The target is a protein annotated as a plasmid stabilization system component, from the Bacteria candidate phyla, and this sequence may be just one domain of it: MRESKSVEYSNQFTKQLKKASIKIKKAFLRRRQLFIQNPQHPLLKNHSLVGELAGLSSFNVTGDWRAVFKEEINKITFVALGTHSQLYR

The starting binder is a nanobody: QVQLVESGGGSVQAGGSLRLSCAASGSISSFLFMAWFRQAPGKGREGVAVINKSPHYADAVKGRFTISQDNAKNTLYLQMNSLKPEDTAMYYCAATKYLPLGGRLLRAESYQYWGQGTQVTVSS

The two are predicted to dock like this:
């Protein structure tokens, strides 16, 4: 059931969001809502990660900020938030 | 309180197979990544395989080893085929709840929880 999934947040994500600027917090909330409504919206650039990160996905928040999540049958878990270089270097 | 316990190690002739198991005391679905590492005498721990949904392997074991997990049995597995003497090592199960920055998931520093290990010995 793709459209009725619960949304959860890891401890890591929660700490990263708490430390983020108000601009990033607001941007994430807007992009999360967009993701819930239309996960394939072009602004999100939603895609599966590869290599060692296979099994995770990301979408764009704003600028070079990304939200990383794990998608399961009944659940989406946000696992990390950061800039592209913070997450993937 | 998380505990990881490996089993399935032993001695086998080159070309043989073994299947390692790692039983977890807590739900394995609570971990973001689980992995197998190995350590030969006098060497550091090296990453062998890591999994979330999809596996990723060190070059030395690609095509020979298969990592998998069974959430219902709360167990991580490593199927090791075509074993070579170079695979002789203590094998460790590891897990983490976080995404290490930089994505270095075959590095031991990325893991929070470790088992005590199970010995694999491959003779010529």

The site combines the target's helical Gln12 and Leu87, strand residues Val68, Lys70, Val79 and Ala80, and loop residues Leu49, Gly51 through Leu56, Tyr88 and Arg89. The nanobody meets it with all three CDR loops. Numbering runs sequentially along each chain, without an antibody scheme.

All structures and binding outcomes here are computed, not measured. Each variant edits the binder and is compared with the reference, the best design so far, initially the starting nanobody.

Q: Is predicted binding better after Ser30→Asp and Ala58→Gly, or not?

A: Not better; it is about unchanged, and neither edit is kept. Position 30 in CDR1 and position 58 in CDR2 make no lasting target contact before or after, which probably explains the indifference.

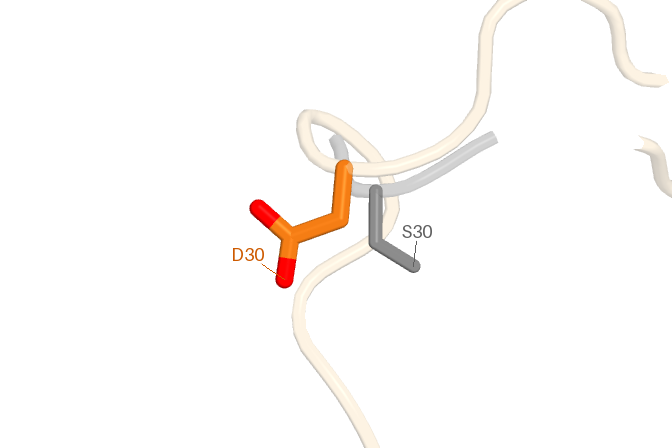
Ser30→Asp, with no target residue near enough to draw; close-ups show old side chains in gray, new ones in orange and target residues in blue. These views use one predicted model apiece and draw its polar contacts as dashes; some don't hold up in repeat predictions, and the text doesn't count them.

Q: Imagine a binder differing from the reference only by Leu99→Glu and Gly102→Ile. How would its predicted affinity compare?

A: It is far lower, so the reference stands. In the reference's CDR3, Leu99 rests against the target's Ala80 and hydrogen-bonds through its backbone to Gln12, while Gly102 makes a backbone-to-backbone hydrogen bond with Leu87. The variant finds no reliable binding position. A charge against nonpolar surface could be costly, as could a bulky replacement for glycine, but their effects cannot be separated.

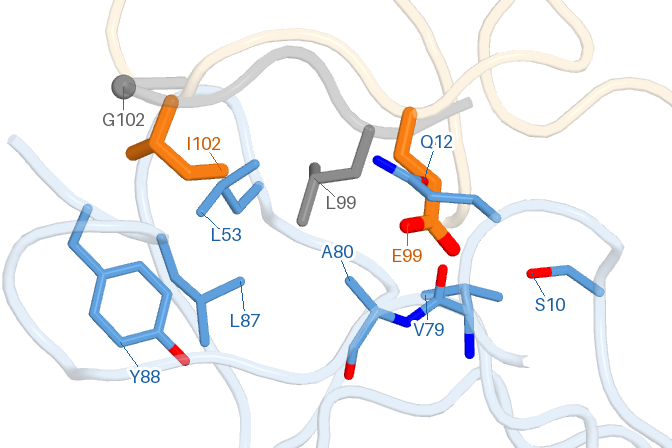
Leu99→Glu and Gly102→Ile, overlaid on the reference pose near target Gln12, Ala80 and Leu87.

Q: Is the variant with Leu99→Val and Gly103→Ser a predicted gain or loss for binding?

A: Seemingly a loss, and it is dropped. Val99 retains the contacts with the target's Gln12 and Ala80 and adds Val79. Gly103 brushes the target's Glu52, Leu53 and Leu87, whereas Ser103 holds no contact. The binder's Lys53 and Ser54 also let go of target Glu71 and Ala54, respectively. Either edit could be responsible.

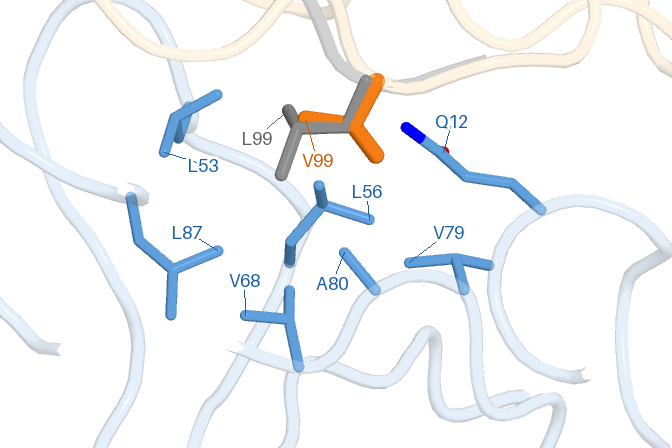
Leu99→Val beside target Gln12, Val79 and Ala80.

Q: Claim: the Tyr98→Asp variant is predicted to bind better than the reference. Agree or disagree?

A: Agree, and it becomes the reference. This CDR3 position lies against the target's Gln12 both before and after, and the binder's Lys53 loses its hydrogen bond to the target's Glu71 backbone. The contacts do not explain the gain, though a small polar side chain may suit glutamine better than a large ring does.

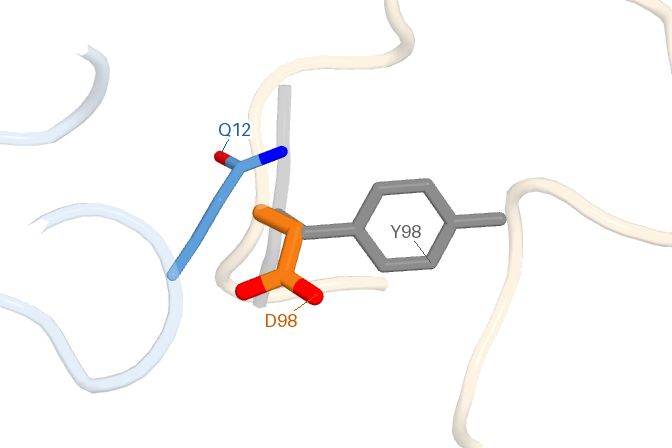
Tyr98→Asp beside target Gln12.

Q: How would Leu99→Gln with Gly103→Val change the binder's modelled engagement with the target?

A: They weaken it sharply, and both are discarded. Leu99's contacts with target Gln12 and Ala80, and Gly103's light touch on Leu87 and Tyr88, give way to a complex too uncertain to read. Glutamine may be too polar here, or valine may restrict a loop that needs glycine's flexibility.

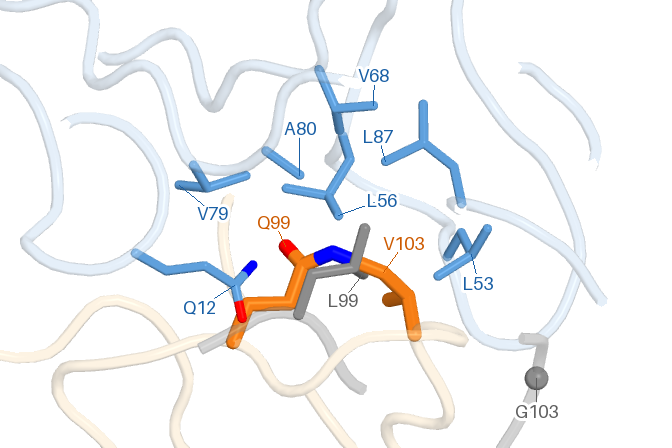
Leu99→Gln and Gly103→Val, with target Gln12, Ala80 and Leu87.

Q: Does Asn52→Arg improve predicted binding, or not?

A: No, it stays about level, and the reference keeps Asn52. This CDR2 asparagine hydrogen-bonds to the target's Ala54 backbone. Arginine does too, while also bonding to the Gly55 backbone and lying against Gly55 and Leu56. However, it brings a positive charge close to the target's Lys70, and repulsion may cancel the benefit.

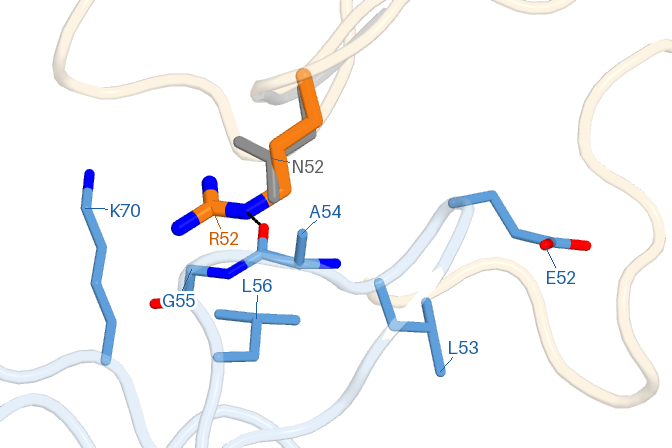
Asn52→Arg with target Ala54, Gly55, Leu56 and Lys70.

Q: Suppose the only edit is Leu99→Phe. How would predicted affinity compare with the reference?

A: It is higher, and Phe99 is carried forward. Leucine bonds to the target's Gln12 through its backbone and packs against Ala80. Phenylalanine preserves both contacts and also reaches Leu53, Leu56, Val68, Leu87 and Tyr88, while the binder's Pro100 settles against Leu53. These target residues appear to form a hydrophobic pocket that the broad ring fills more completely.

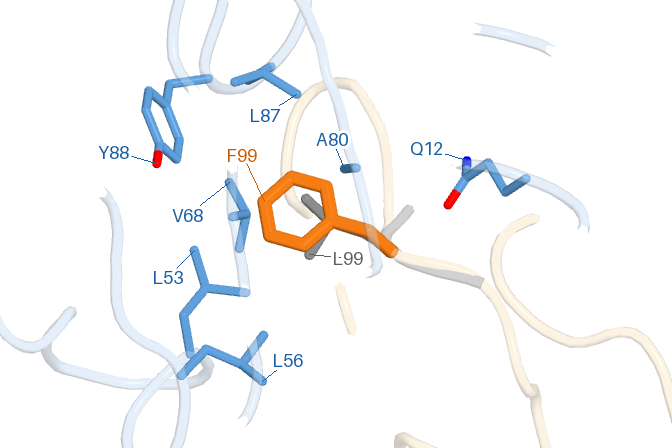
Leu99→Phe among target Leu53, Leu56, Val68, Ala80, Leu87 and Tyr88.

Q: Do Leu105→Pro and Leu106→Arg amount to a gain or a loss in computed binding?

A: Seemingly a gain, and both CDR3 edits join the reference. Pro105 gives up leucine's backbone hydrogen bond to the target's Glu52, but still lies against that residue and adds Leu53. Leu106 only grazes Glu52, whereas Arg106 packs against it and forms a salt bridge.

Elsewhere, the binder's His56 gains a hydrogen bond to the target's Gly51 backbone. The backbone bond with target Leu87 passes from Gly102 to Gly103, and Leu101 loses contact with Leu87. Charge pairing and a stiffer loop are both plausible benefits, but neither edit is tested alone.

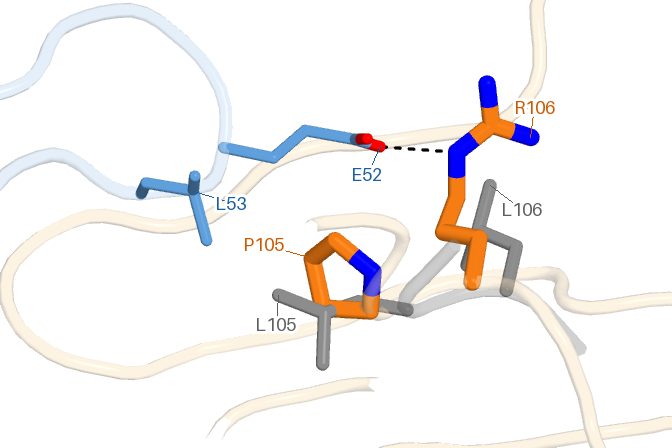
Leu105→Pro and Leu106→Arg beside target Glu52 and Leu53.

Q: Claim: Asp98→Asn gives a better predicted binder. Agree or disagree?

A: Disagree; it is about equal, and Asp98 stays. Both side chains rest against the target's Gln12. They are similar in size and polarity, so the negative charge seems unimportant here.

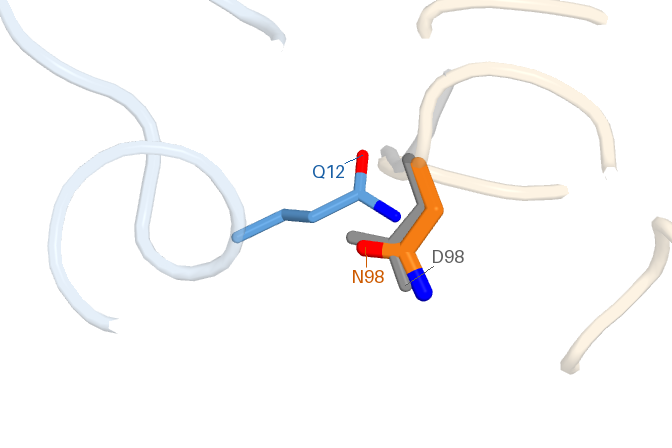
Asp98→Asn beside target Gln12.

Q: What would Leu32→Phe and Phe99→Tyr do to modelled engagement?

A: They weaken it, and neither is kept. In CDR1, Leu32 touches the target's Leu56 and Val79, but Phe32 touches only Val79. Tyr99 retains most of the pocket contacts and adds a hydrogen bond to the target's Leu87 backbone, but loses Tyr88.

The binder's Gly102 and Arg104 pick up target Arg89, while Phe33, Lys53 and Pro105 lose contacts along the target's loop from Leu53 to Leu56. Either the larger residue at 32 or the added hydroxyl at 99 might disturb the fit.

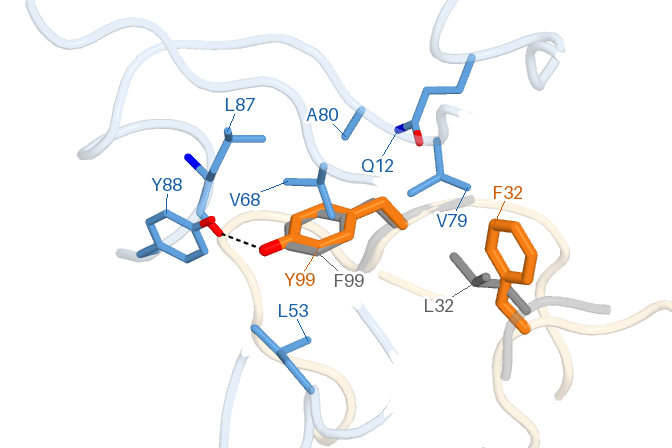
Phe99→Tyr and Leu32→Phe, with target Val79, Leu87 and Tyr88.

Q: After Phe99→Asn, is predicted binding better, or not?

A: It is worse, so Phe99 remains. Asparagine preserves the backbone bond to the target's Gln12 but, of the pocket residues, touches only Ala80. A small polar side chain probably leaves too much nonpolar surface uncovered.

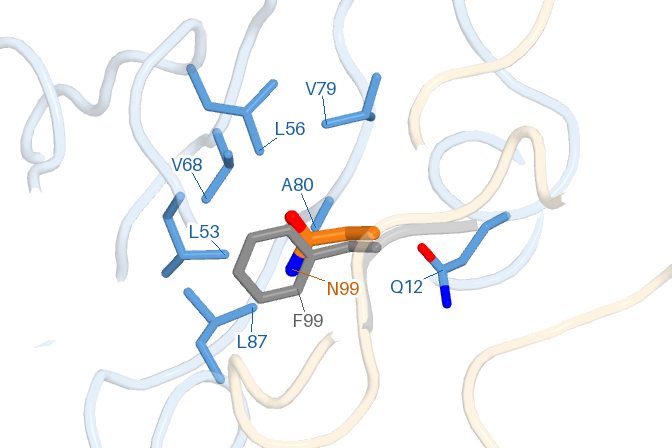
Phe99→Asn with target Gln12, Ala80 and the surrounding leucines.

Q: Imagine the reference with just Gly102→Asp. How would its expected affinity compare?

A: It is comparable, and the edit is not adopted. Gly102 skims the target's Leu87, Tyr88 and Arg89, while aspartate packs against Arg89 and forms a salt bridge. That arginine ends the chain shown and may be mobile and exposed to water, which could make the pairing worth little.

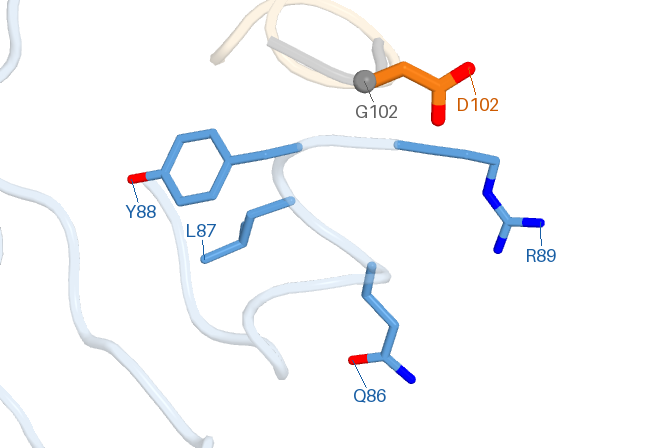
Gly102→Asp near target Leu87, Tyr88 and Arg89.

Q: Would you call Gly103→Asp a gain or a loss for predicted binding?

A: It looks like a loss, and Gly103 stays. Glycine hydrogen-bonds backbone to backbone with the target's Leu87, whereas aspartate makes no lasting contact. The bond shifts back to the binder's Gly102, and Leu101 again touches Leu87. Glycine may permit a loop shape that residues with side chains adopt less easily.

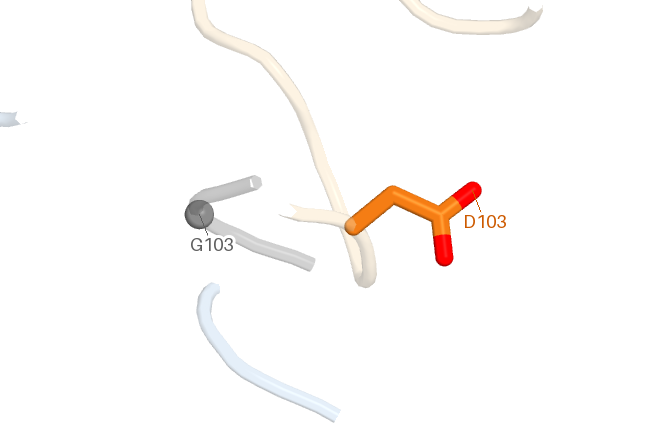
Gly103→Asp, with the old binder overlaid on the new pose and no target residue near enough to draw.

Q: Claim: the Phe99→Arg variant outdoes the reference in predicted binding. Agree or disagree?

A: Disagree; it fares far worse and is dropped. Where phenylalanine sits among the target's leucines, Val68, Ala80 and Tyr88, the arginine variant yields no dependable placement. Burying a charge in such nonpolar surroundings is likely to be expensive.

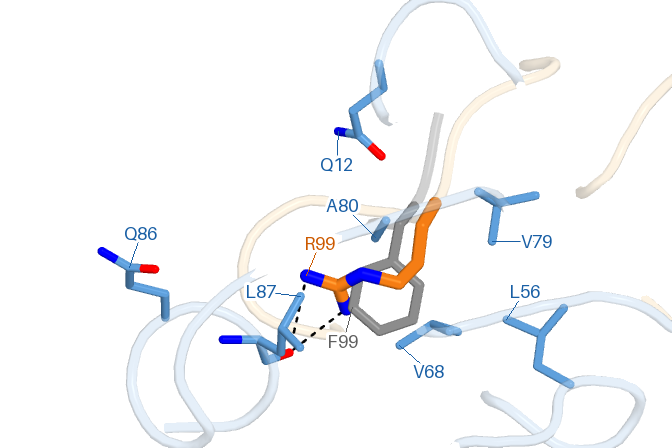
Phe99→Arg with target Leu56, Val68, Ala80 and Leu87.

Q: How would Phe99→Val alter computed engagement with the target?

A: It weakens engagement greatly, so the reference holds. Valine keeps the backbone bond to target Gln12, but trades the ring's wide reach for just Val79 and Ala80. The binder's Pro100 and Pro105 also lose target Leu53, and Arg106 no longer packs against Glu52. This short, branched side chain may both underfill the pocket and unsettle the loop.

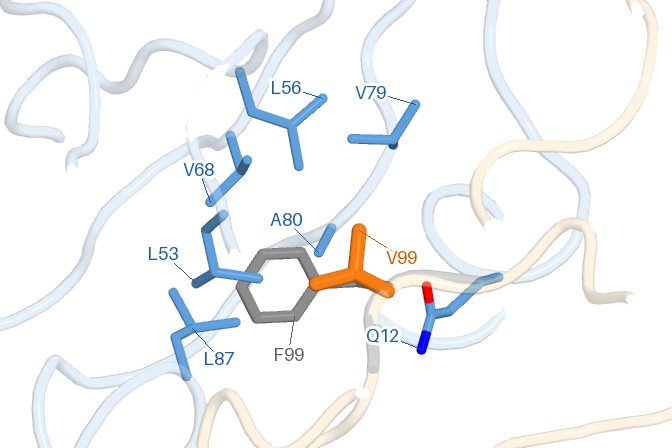
Phe99→Val with target Gln12, Val79 and Ala80.

Q: Is binding predicted to be better with Phe99→Leu, or not?

A: No, it is worse, and the edit is rejected. Leucine retains the target's Gln12, Val68 and Ala80 but misses Leu53, Leu56, Leu87 and Tyr88, and the binder's Pro105 loses Leu53. Hydrophobicity alone seems insufficient without the ring's size and shape.

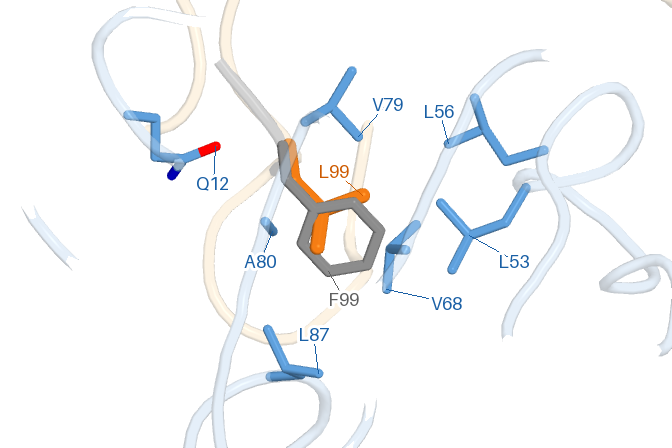
Phe99→Leu among target Leu53, Leu56, Val68, Ala80 and Leu87.

The best design overall carries Tyr98→Asp, Leu99→Phe, Leu105→Pro and Leu106→Arg. It has a confidently modelled interface and is predicted to bind far better than the start: QVQLVESGGGSVQAGGSLRLSCAASGSISSFLFMAWFRQAPGKGREGVAVINKSPHYADAVKGRFTISQDNAKNTLYLQMNSLKPEDTAMYYCAATKDFPLGGRPRRAESYQYWGQGTQVTVSS

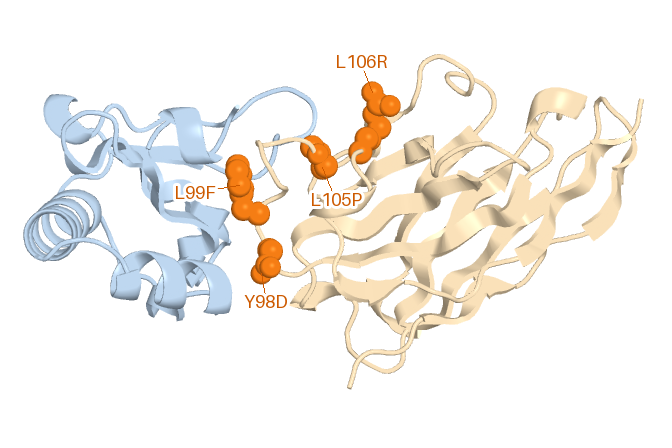
The final complex, with the target pale blue, the binder pale orange and side chains that differ from the start as orange spheres.

The predictions favor a binder anchored by phenylalanine at 99, with its ring in the target's pocket of Leu53, Leu56, Val68, Ala80, Leu87 and Tyr88 and its backbone bonded to Gln12. They also favor a small polar residue at 98, glycine at 103 against the target's Leu87 backbone, and Pro105 with Arg106, as a pair, beside target Glu52. Supporting contacts come from the binder's Leu32 and Phe33 on nonpolar surface, and from Asn52, Lys53 and His56 along the target's loop from Gly51 to Gly55.

The predictions argue against smaller or charged side chains at 99 and against aspartate at 103. Extra contacts do not always pay: neither arginine at 52, near the target's Lys70, nor aspartate at 102, paired with its Arg89, improves computed binding.